# Candidate Minibinders Against the Acyltransferase MnaT

The target is the bacterial L-amino acid N-acyltransferase MnaT.

Target sequence: MSIRFARKADCAAIAEIYNHAVLYTAAIWNDQTVDADNRIAWFEARTLAGYPVLVSEENGVVTGYASFGDWRSFDGFRHTVEHSVYVHPDHQGKGLGRKLLSRLIDEARDCGKHVMVAGIESQNQASLHLHQSLGFVVTAQMPQVGTKFGRWLDLTFMQLQLDERTEPDAIG

Starting binder, a 66-residue minibinder: MRRSMRRQIREMLEDAGIRMDDSPESEALVQRVGDRAAAAHKERGIPPQTALEDEVEQARRENAGR

This is the structural model for those sequences.
Amino acid sequence: MSIRFARKADCAAIAEIYNHAVLYTAAIWNDQTVDADNRIAWFEARTLAGYPVLVSEENGVVTGYASFGDWRSFDGFRHTVEHSVYVHPDHQGKGLGRKLLSRLIDEARDCGKHVMVAGIESQNQASLHLHQSLGFVVTAQMPQVGTKFGRWLDLTFMQLQLDERTEPDAIG
Amino acid sequence: MRRSMRRQIREMLEDAGIRMDDSPESEALVQRVGDRAAAAHKERGIPPQTALEDEVEQARRENAGR
């Protein structure tokens, strides 16, 4: 098992992992599946923004992926990212989510970011626990802001401070 | 060029069979690939990851000619 930067050739596997989360979990509050070309366009956009995409791989098979992007669009949010980490359903329970997220945190620090935000469906205890174990703290709870599977979903936001800068544009 | 992009380019070059180390020559190659890919995107509209793949392949061919 290894964690590496994604390639365009990984985007079919990324689409499969994404689509499983769309169809069968409360991790993504959208009902639309995507194809490989959609994920290639997404990957190209991450690259243009300067944001890496990571995959976990075992024996030539992509087992998970992780990425981050701008949390919000206005320039004042430029030091804050929101992340996503997904593990292929057949490879869960092996600590891959933790390994991917730990490496993604390192990448966000290397991009000069100050805060990483996680938006987590509030009943996802495994994800909440994982994030807490890596130093994220709960900073907001927003009840019933989403829906899926015919029920209301609550959103928990967690944050990790990535550096100790006292001023946002300090030159290191 | 961002540090993560440098590491990504280094991984791509290594996967293409180019020996990479901590030398100034290896760092110069990473920088050259990144600069050429950025120019291809800016000047010809080639999507960034496609441009990187093209430039890594060009570097592979140049390395094989040595």
């Amino acid at each position: 098992m290894s964690i590496r930067f994604a390639r365009k050739a990984d985007c079919a596997a990324i689409a499969e992992i994404y689509n499983h989360a769309v169809l069968y979990t409360a991790a993504i509050w959208n009902d639309q599946t995507v194809d490989a070309d959609n994920r290639i366009a997404w990957f190209e956009a991450r690259t243009l923004a300067g944001y890496p995409v990571l995959v976990s791989e075992e024996n030539g098979v992509v087992t998970g992926y992780a990425s981050f992007g701008d949390w919000r669009s206005f320039d004042g949010f430029r030091h804050t990212v929101e992340h996503s980490v997904y593990v292929h359903p057949d490879h869960q329970g092996k600590g891959l989510g933790r390994k991917l997220l730990s490496r993604l945190i390192d990448e966000a620090r290397d991009c000069g970011k100050h805060v990483m935000v996680a938006g987590i469906e509030s009943q996802n205890q495994a994800s909440l626990h994982l994030h807490q174990s890596l130093g994220f703290v709960v900073t907001a709870q927003m009840p019933q802001v989403g829906t899926k599977f015919g029920r209301w979903l609550d959103l928990t936001f967690m944050q990790l401070q990535l550096d100790e800068r006292t001023e946002p544009d300090a030159i290191g | 060029m961002r540090r993560s992009m440098r590491r990504q380019i280094r991984e791509m070059l290594e996967d293409a069979g180019i020996r990479m180390d901590d030398s100034p020559e290896s760092e110069a190659l990473v920088q050259r690939v990144g600069d050429r890919a950025a120019a291809a995107h800016k000047e010809r509209g080639i999507p960034p990851q496609t441009a990187l793949e093209d430039e890594v392949e060009q570097a592979r061919r140049e390395n094989a000619g040595r």

The structures shown here, and every stated effect on binding, come from a structure prediction model and not from a laboratory test.

## 1. Arginine 3 to lysine

This candidate carried one mutation in the binder's first helix, arginine 3 to lysine, made on the starting design. The takeaway was that predicted binding held about steady, so the starting design remained the best design so far. Arg3 had made only marginal contact with the target's Asp110, and Lys3 made no steady contact at all. Both side chains are positively charged, and with so little contact to lose, a neutral result is unsurprising.

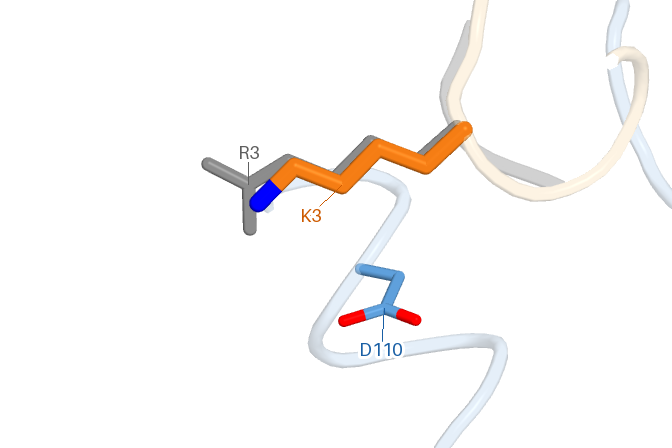
Arginine 3 to lysine near the target's Asp110, with the old side chain in gray, the new one in orange and target residues in blue. In every panel, a dashed line is a polar contact in that particular model; the text counts only contacts that most of the models share.

## 2. Aspartate 54 to glutamate

The next mutation, aspartate 54 to glutamate, lay in the binder's third helix. The candidate was expected to bind about as tightly as the best design so far, which stayed in place. Neither side chain had a steady contact with the target. The negative charge was also kept, so there was probably little here for binding to respond to.

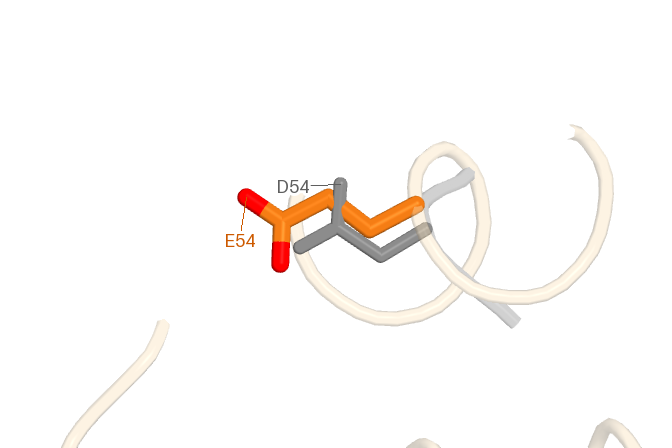
Aspartate 54 to glutamate, with no target residue close enough to be drawn.

## 3. Glutamine 49 to aspartate

Glutamine 49 to aspartate changed a residue near the start of the third helix. With it, the binder's hold on the target was predicted to loosen greatly, and the candidate was dropped. Gln49 had lain against the target's Lys8, Phe43, Glu44 and Thr47, with a hydrogen bond to Thr47 and another from its own backbone to Glu44. With Asp49, the model no longer settled on a binding arrangement it could trust. A likely reason is that aspartate places a negative charge close to Glu44, which is also negative.

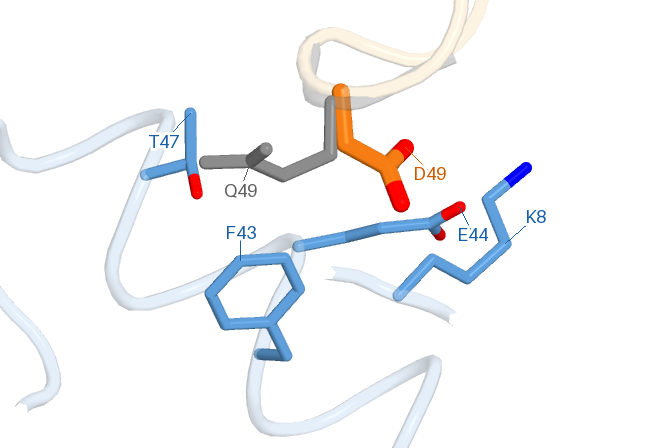
Glutamine 49 to aspartate, with the target's Lys8, Phe43, Glu44 and Thr47.

## 4. Arginine 2 to glutamate and arginine 7 to tyrosine

This candidate combined arginine 2 to glutamate, in the loop before the first helix, with arginine 7 to tyrosine, within that helix. Together they seemed to hurt predicted binding badly, and the best design so far was kept. Arg7 had formed salt bridges with the target's Glu107 and Asp110 and had lain against Phe5; Tyr7 kept only the contact with Phe5. Arg2 had rested on Gly50, with its charge near that of Lys113, while Glu2 made only slight contacts. The binder's Arg3 gained a salt bridge with Asp110, but evidently that was not enough. Losing the positive charge at position 7 may explain much of the damage, though the pair cannot be separated here.

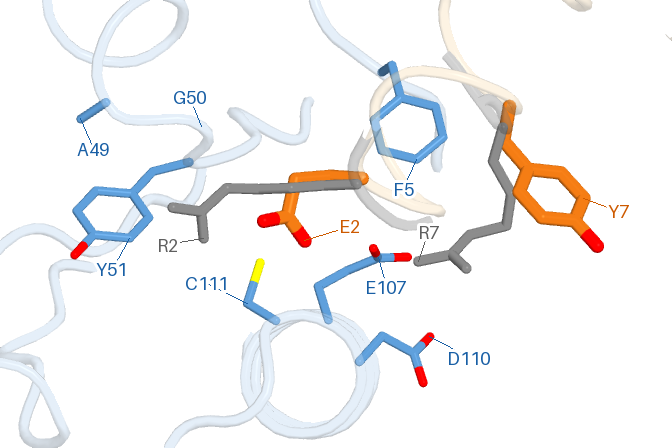
Arginine 2 to glutamate and arginine 7 to tyrosine, with target residues including Phe5, Gly50, Glu107 and Asp110.

## 5. Threonine 50 to valine

Threonine 50 to valine altered the third helix next to Gln49. Following this mutation, predicted binding was greatly reduced, and the candidate was not carried forward. Thr50 had hydrogen-bonded to the target's Lys8 and Glu44, with its backbone also bonding to Glu44. Val50 left the model without a dependable pose. Valine is similar in size to threonine but lacks the hydroxyl group, so the lost side-chain hydrogen bonds are the probable cause.

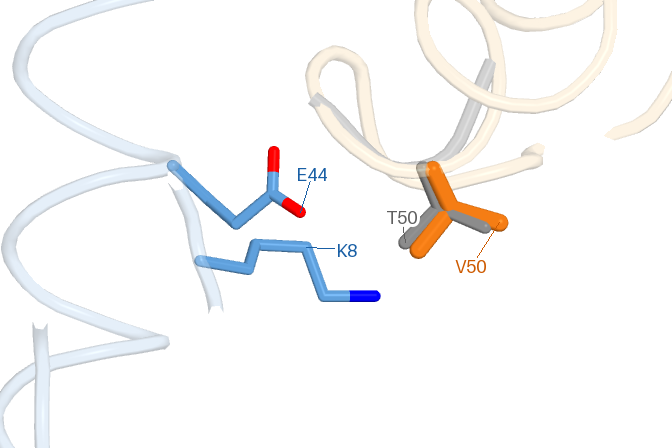
Threonine 50 to valine, laid onto the earlier design's pose, with the target's Lys8 and Glu44.

## 6. Glutamate 11 to glutamine

In the middle of the first helix, glutamate 11 became glutamine. The takeaway was no clear change in predicted binding, and the best design so far stood. Glu11 had touched the target's Arg4 and Phe5 and hydrogen-bonded to the backbone of Phe5. Gln11 kept that hydrogen bond and the contact with Phe5 but lost Arg4, while the binder's Met12 and Asp15 moved off the target's Arg7. The retained hydrogen bond may be why the loss of charge was tolerated.

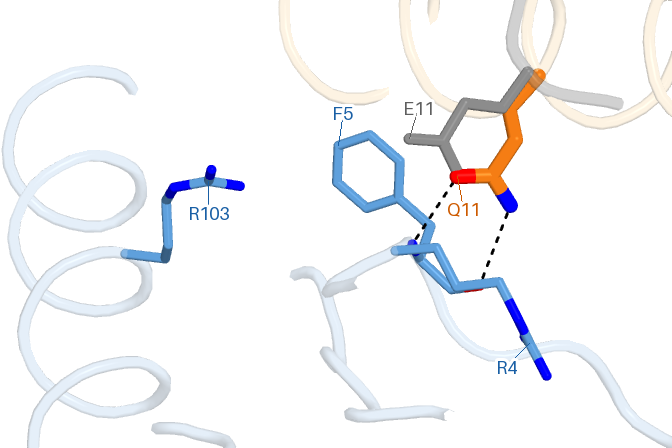
Glutamate 11 to glutamine, with the target's Arg4, Phe5 and Arg103.

## 7. Proline 48 to asparagine

Proline 48 to asparagine changed the beginning of the third helix. The candidate was expected to bind far less tightly and was set aside. Pro48 had sat against the target's Glu44, Thr47 and Leu48. Asn48 touched only Leu48, although its backbone formed a hydrogen bond to Glu44. The neighboring Gln49 also lost its contacts with Lys8 and Glu44. Polar asparagine is probably a poorer partner than proline for the nonpolar Leu48.

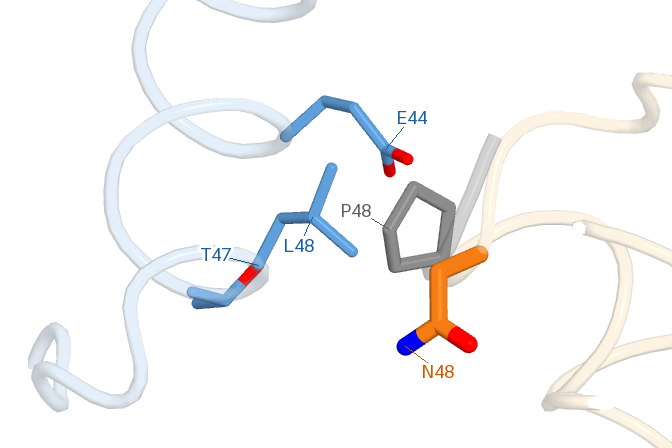
Proline 48 to asparagine, with the target's Glu44, Thr47 and Leu48.

## 8. Arginine 7 to glutamate and glutamate 53 to glutamine

Here arginine 7 to glutamate, in the first helix, was paired with glutamate 53 to glutamine, in the third. With both present, the binder's grip was predicted to loosen severely, leaving the best design so far unchanged. Arg7 had paired with the target's Glu107 and Asp110, and Glu53 with Lys8. No trustworthy pose came back for the candidate. Glutamate at position 7 would face acidic residues with a like charge, a plausible source of trouble, but the share owed to position 53 is unknown.

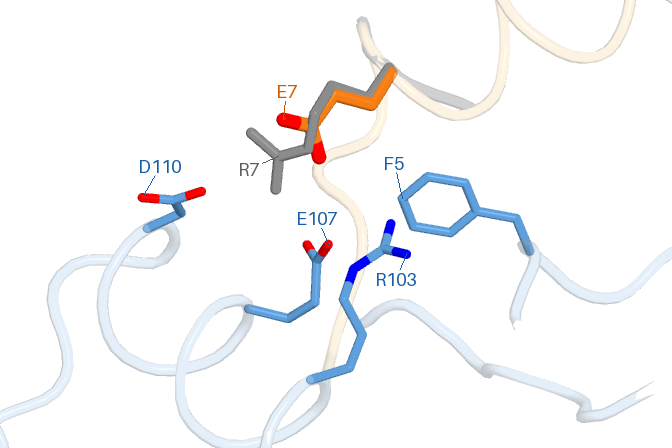
Arginine 7 to glutamate, laid onto the earlier design's pose, with the target's Phe5, Arg103, Glu107 and Asp110.

## 9. Arginine 7 to phenylalanine

Arginine 7 to phenylalanine was tested alone. It seemed to hurt predicted binding badly, and the candidate went no further. The original arginine touched Phe5 and formed salt bridges with Glu107 and Asp110 on the target, despite lying near the like-charged Arg103. With Phe7, the predicted pose was no longer reliable. An aromatic ring might suit Phe5, but it cannot replace a positive charge beside two acids.

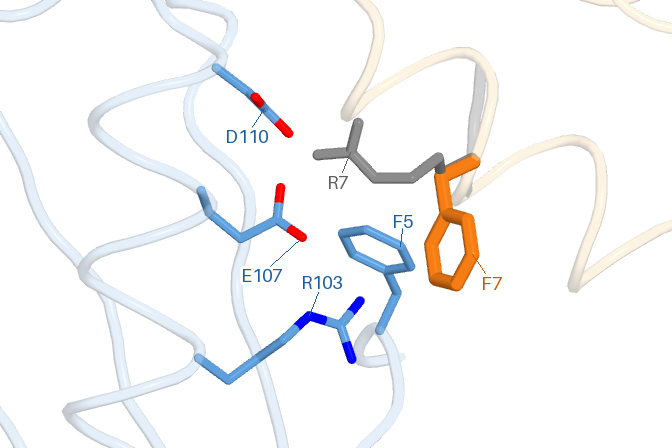
Arginine 7 to phenylalanine, laid onto the earlier design's pose, with the target's Phe5, Arg103, Glu107 and Asp110.

## 10. Glutamate 11 to methionine

Position 11 came up again, now as glutamate 11 to methionine. Following this mutation, predicted binding was plainly reduced, and the best design so far was retained. Met11 still lay against the target's Arg4 and Phe5, and added Arg7, but the hydrogen bond to the backbone of Phe5 was gone. Elsewhere, the binder's Arg3 gained a salt bridge with Asp110 and Ser4 a contact with Phe5. Since glutamine had kept the hydrogen bond without a clear penalty, its loss is the likeliest explanation.

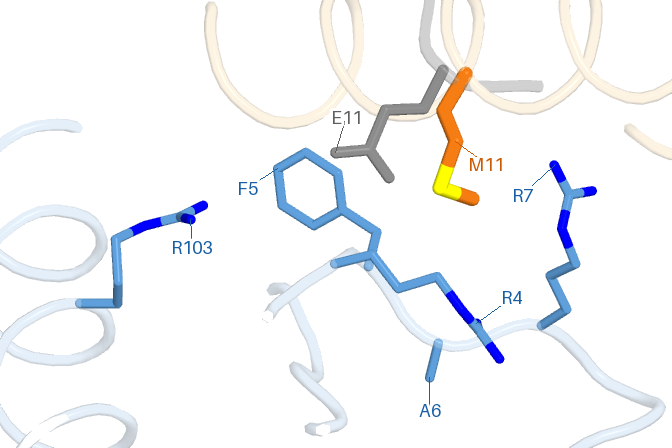
Glutamate 11 to methionine, with target residues including Arg4, Phe5 and Arg7.

## 11. Serine 4 to leucine

Serine 4 to leucine placed a larger, nonpolar side chain near the start of the first helix. The takeaway was that predicted binding stayed about level, so the candidate did not replace the best design so far. Ser4 had touched only the target's Pro52; Leu4 reached Phe5, Tyr51 and Pro52. The binder's Glu53 gained a hydrogen bond to the backbone of Lys8, while Arg2 lost its contact with Gly50. The new nonpolar contacts may have been offset by that loss.

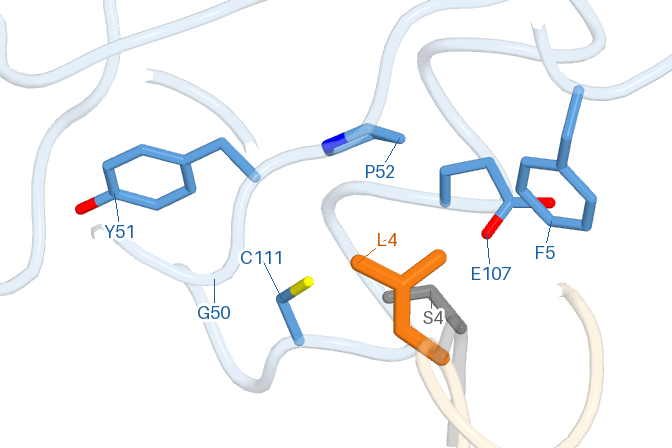
Serine 4 to leucine, with target residues including Phe5, Tyr51 and Pro52.

## 12. Serine 4 to isoleucine

At the same position, serine 4 to isoleucine was expected to bind about as tightly as before, and the best design so far stayed. Ile4 touched the target's Phe5, Pro52 and Glu107, where serine had met only Pro52. Arg3 gained a salt bridge with Asp110, but Arg2 again came away from Gly50. As with leucine, extra nonpolar surface brought more contact without a clear predicted benefit.

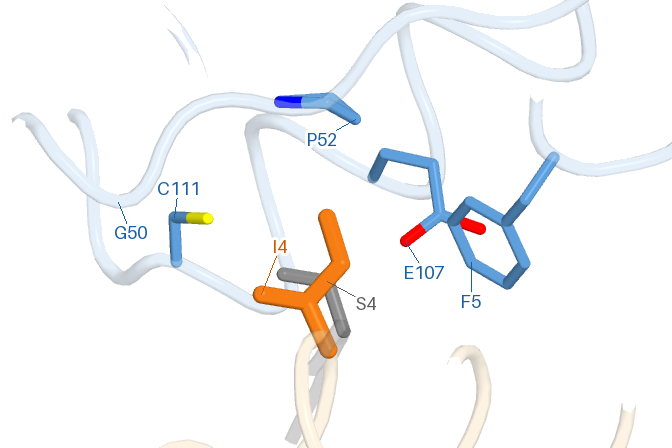
Serine 4 to isoleucine, with target residues including Phe5, Pro52 and Glu107.

## 13. Arginine 2 to glutamine and glycine 34 to tyrosine

This candidate joined arginine 2 to glutamine, in the opening loop, with glycine 34 to tyrosine, in the second helix. With both in place, the binder's hold was predicted to tighten, and the candidate became the best design so far. Gln2 touched the target's Cys111 and hydrogen-bonded to its backbone, whereas Arg2 had rested on Gly50 with its charge near Lys113. Ser4 now hydrogen-bonded to Glu107, and Arg3 lay against Asp110. Neither Gly34 nor Tyr34 had a steady contact with the target. Relief from the like charge near Lys113 may have helped, but the two mutations were not tested apart.

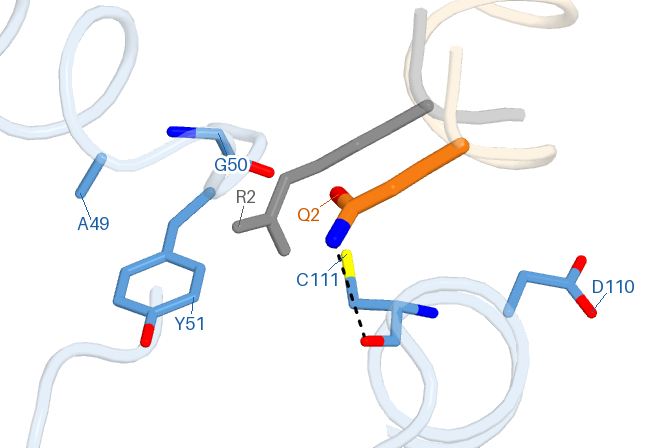
Arginine 2 to glutamine, with target residues including Gly50, Asp110 and Cys111.

## 14. Glutamine 2 to methionine and glutamate 53 to proline

Building on that design, glutamine 2 to methionine was combined with glutamate 53 to proline in the third helix. The pair seemed to hurt predicted binding badly, and the best design so far was kept. Gln2 had been bonded to the backbone of the target's Cys111, and Glu53 to that of Lys8, while also touching Arg7. The model gave no convincing pose for the candidate. Neither methionine nor proline has a side chain that can make such hydrogen bonds, which may account for the result, but the blame cannot be divided.

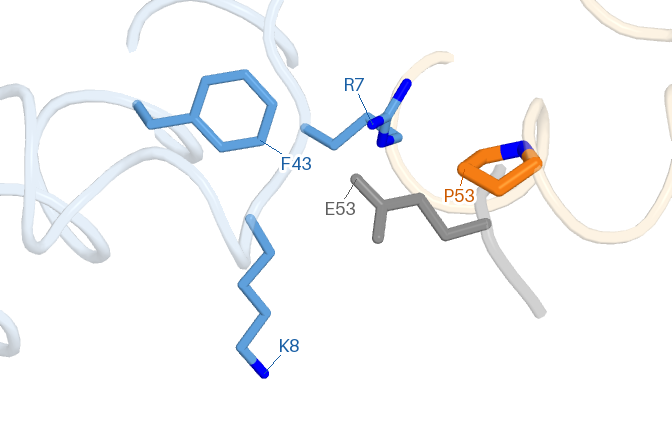
Glutamate 53 to proline, with the target's Arg7, Lys8 and Phe43.

## 15. Proline 47 to alanine

Proline 47 to alanine trimmed the loop just before the third helix. Following it, predicted binding was reduced, and the candidate was discarded. Ala47 still touched the target's Glu44, as Pro47 had. Farther away, Gln2 lost Cys111, Arg3 lost Asp110 and Ser4 lost its hydrogen bond to Glu107, while Pro48 and Gln49 gained contact with Glu44. The local contacts do not explain why a change here should accompany losses so far off.

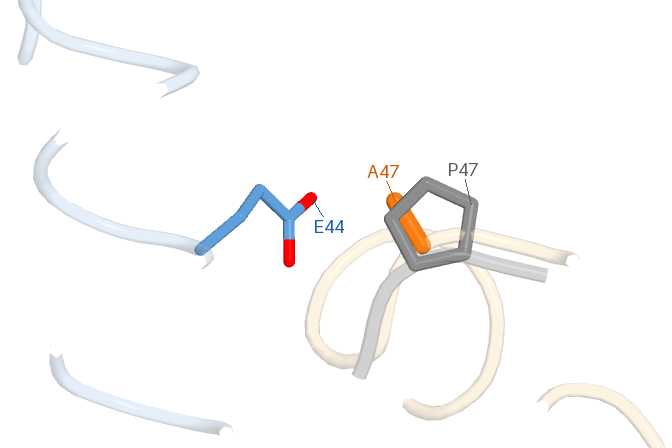
Proline 47 to alanine, with the target's Glu44.

## 16. Leucine 52 to valine and glutamate 53 to methionine

Two adjacent residues of the third helix changed together: leucine 52 to valine and glutamate 53 to methionine. The takeaway was a sharp deterioration in predicted binding, and the best design so far survived. Leu52 had only brushed the target's Thr47, whereas Glu53 had touched Arg7 and Lys8 and hydrogen-bonded to the backbone of Lys8. The candidate's pose could not be relied upon. Losing a negative charge beside two basic residues is a reasonable suspect, though the role of Val52 remains open.

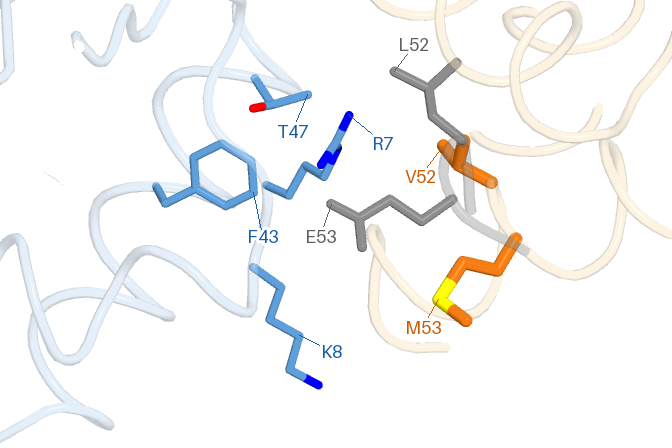
Leucine 52 to valine and glutamate 53 to methionine, with the target's Arg7, Lys8, Phe43 and Thr47.

## 17. Serine 4 to arginine

Serine 4 to arginine put a long, charged side chain at the start of the first helix. The candidate was expected to bind less tightly, so it was not adopted. Ser4 had hydrogen-bonded to the target's Glu107 and touched Asp110. Arg4 turned instead to Phe5 and Pro52 and hydrogen-bonded to the backbone of Gly50. Gln2 lost Cys111, and the binder's Arg7 lost Phe5. The bulk of arginine probably disturbed these neighbors.

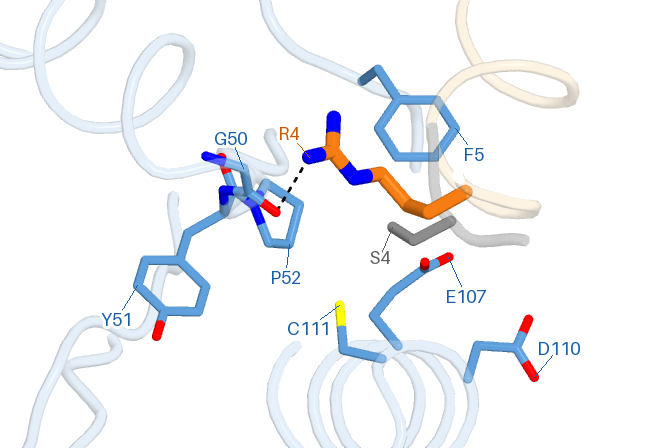
Serine 4 to arginine, with target residues including Phe5, Gly50, Pro52 and Glu107.

## 18. Glutamine 8 to lysine

Glutamine 8 to lysine was a single mutation in the first helix. With it, the binder's hold on the target was predicted to tighten, and the candidate became the best design so far. Gln8 had touched only Phe5; Lys8 of the binder kept that contact and added a hydrogen bond to the target's Thr47. Ser4 also gained a backbone-to-backbone hydrogen bond with Asp110, and Pro48 regained contact with Glu44. Lysine's longer side chain plausibly allowed it to reach Thr47.

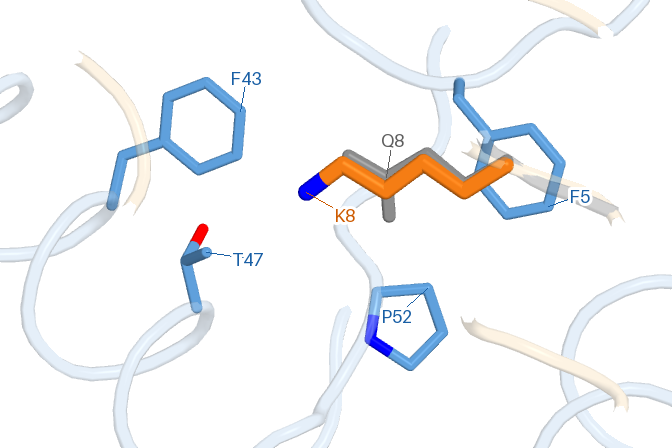
Glutamine 8 to lysine, with the target's Phe5, Phe43, Thr47 and Pro52.

## What this target wants from a binder

The overall best design was candidate 18, which carries glutamine 2, lysine 8 and tyrosine 34. It was predicted to bind far better than the starting design.

Final binder: MQRSMRRKIREMLEDAGIRMDDSPESEALVQRVYDRAAAAHKERGIPPQTALEDEVEQARRENAGR

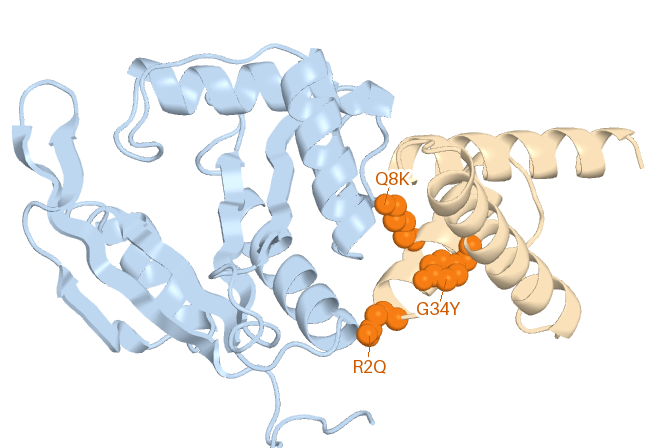
The whole final complex, with the target in pale blue, the binder in pale orange and the side chains that differ from the start as orange spheres.

The predictions favor a first helix that presents a positive charge at position 7 to the target's Glu107 and Asp110. Every replacement tried there came with a large predicted loss, although only phenylalanine was tested alone. Position 11 favors a polar side chain that can hydrogen-bond to the backbone of Phe5: glutamine served about as well as glutamate, while methionine did worse. At position 8, lysine is favored for joining Phe5 and Thr47.

The start of the third helix is the other anchor. Here the predictions favor keeping Pro47, Pro48, Gln49 and Thr50, which gather around the target's Glu44, Thr47, Leu48 and Lys8. Extra negative charge at 49, or loss of the hydroxyl at 50, is best avoided. Glu53 appears worth keeping near Lys8, but each of its replacements came alongside another mutation.

At position 2, glutamine looks better than arginine, with the caveat that it arrived together with Tyr34. Position 4 is best kept small: leucine and isoleucine gave no clear gain in the original design, and arginine was unfavorable in the later one. Positions 3 and 54 accepted substitutions that preserved their charge, so they seem less pressing places to look for improvement.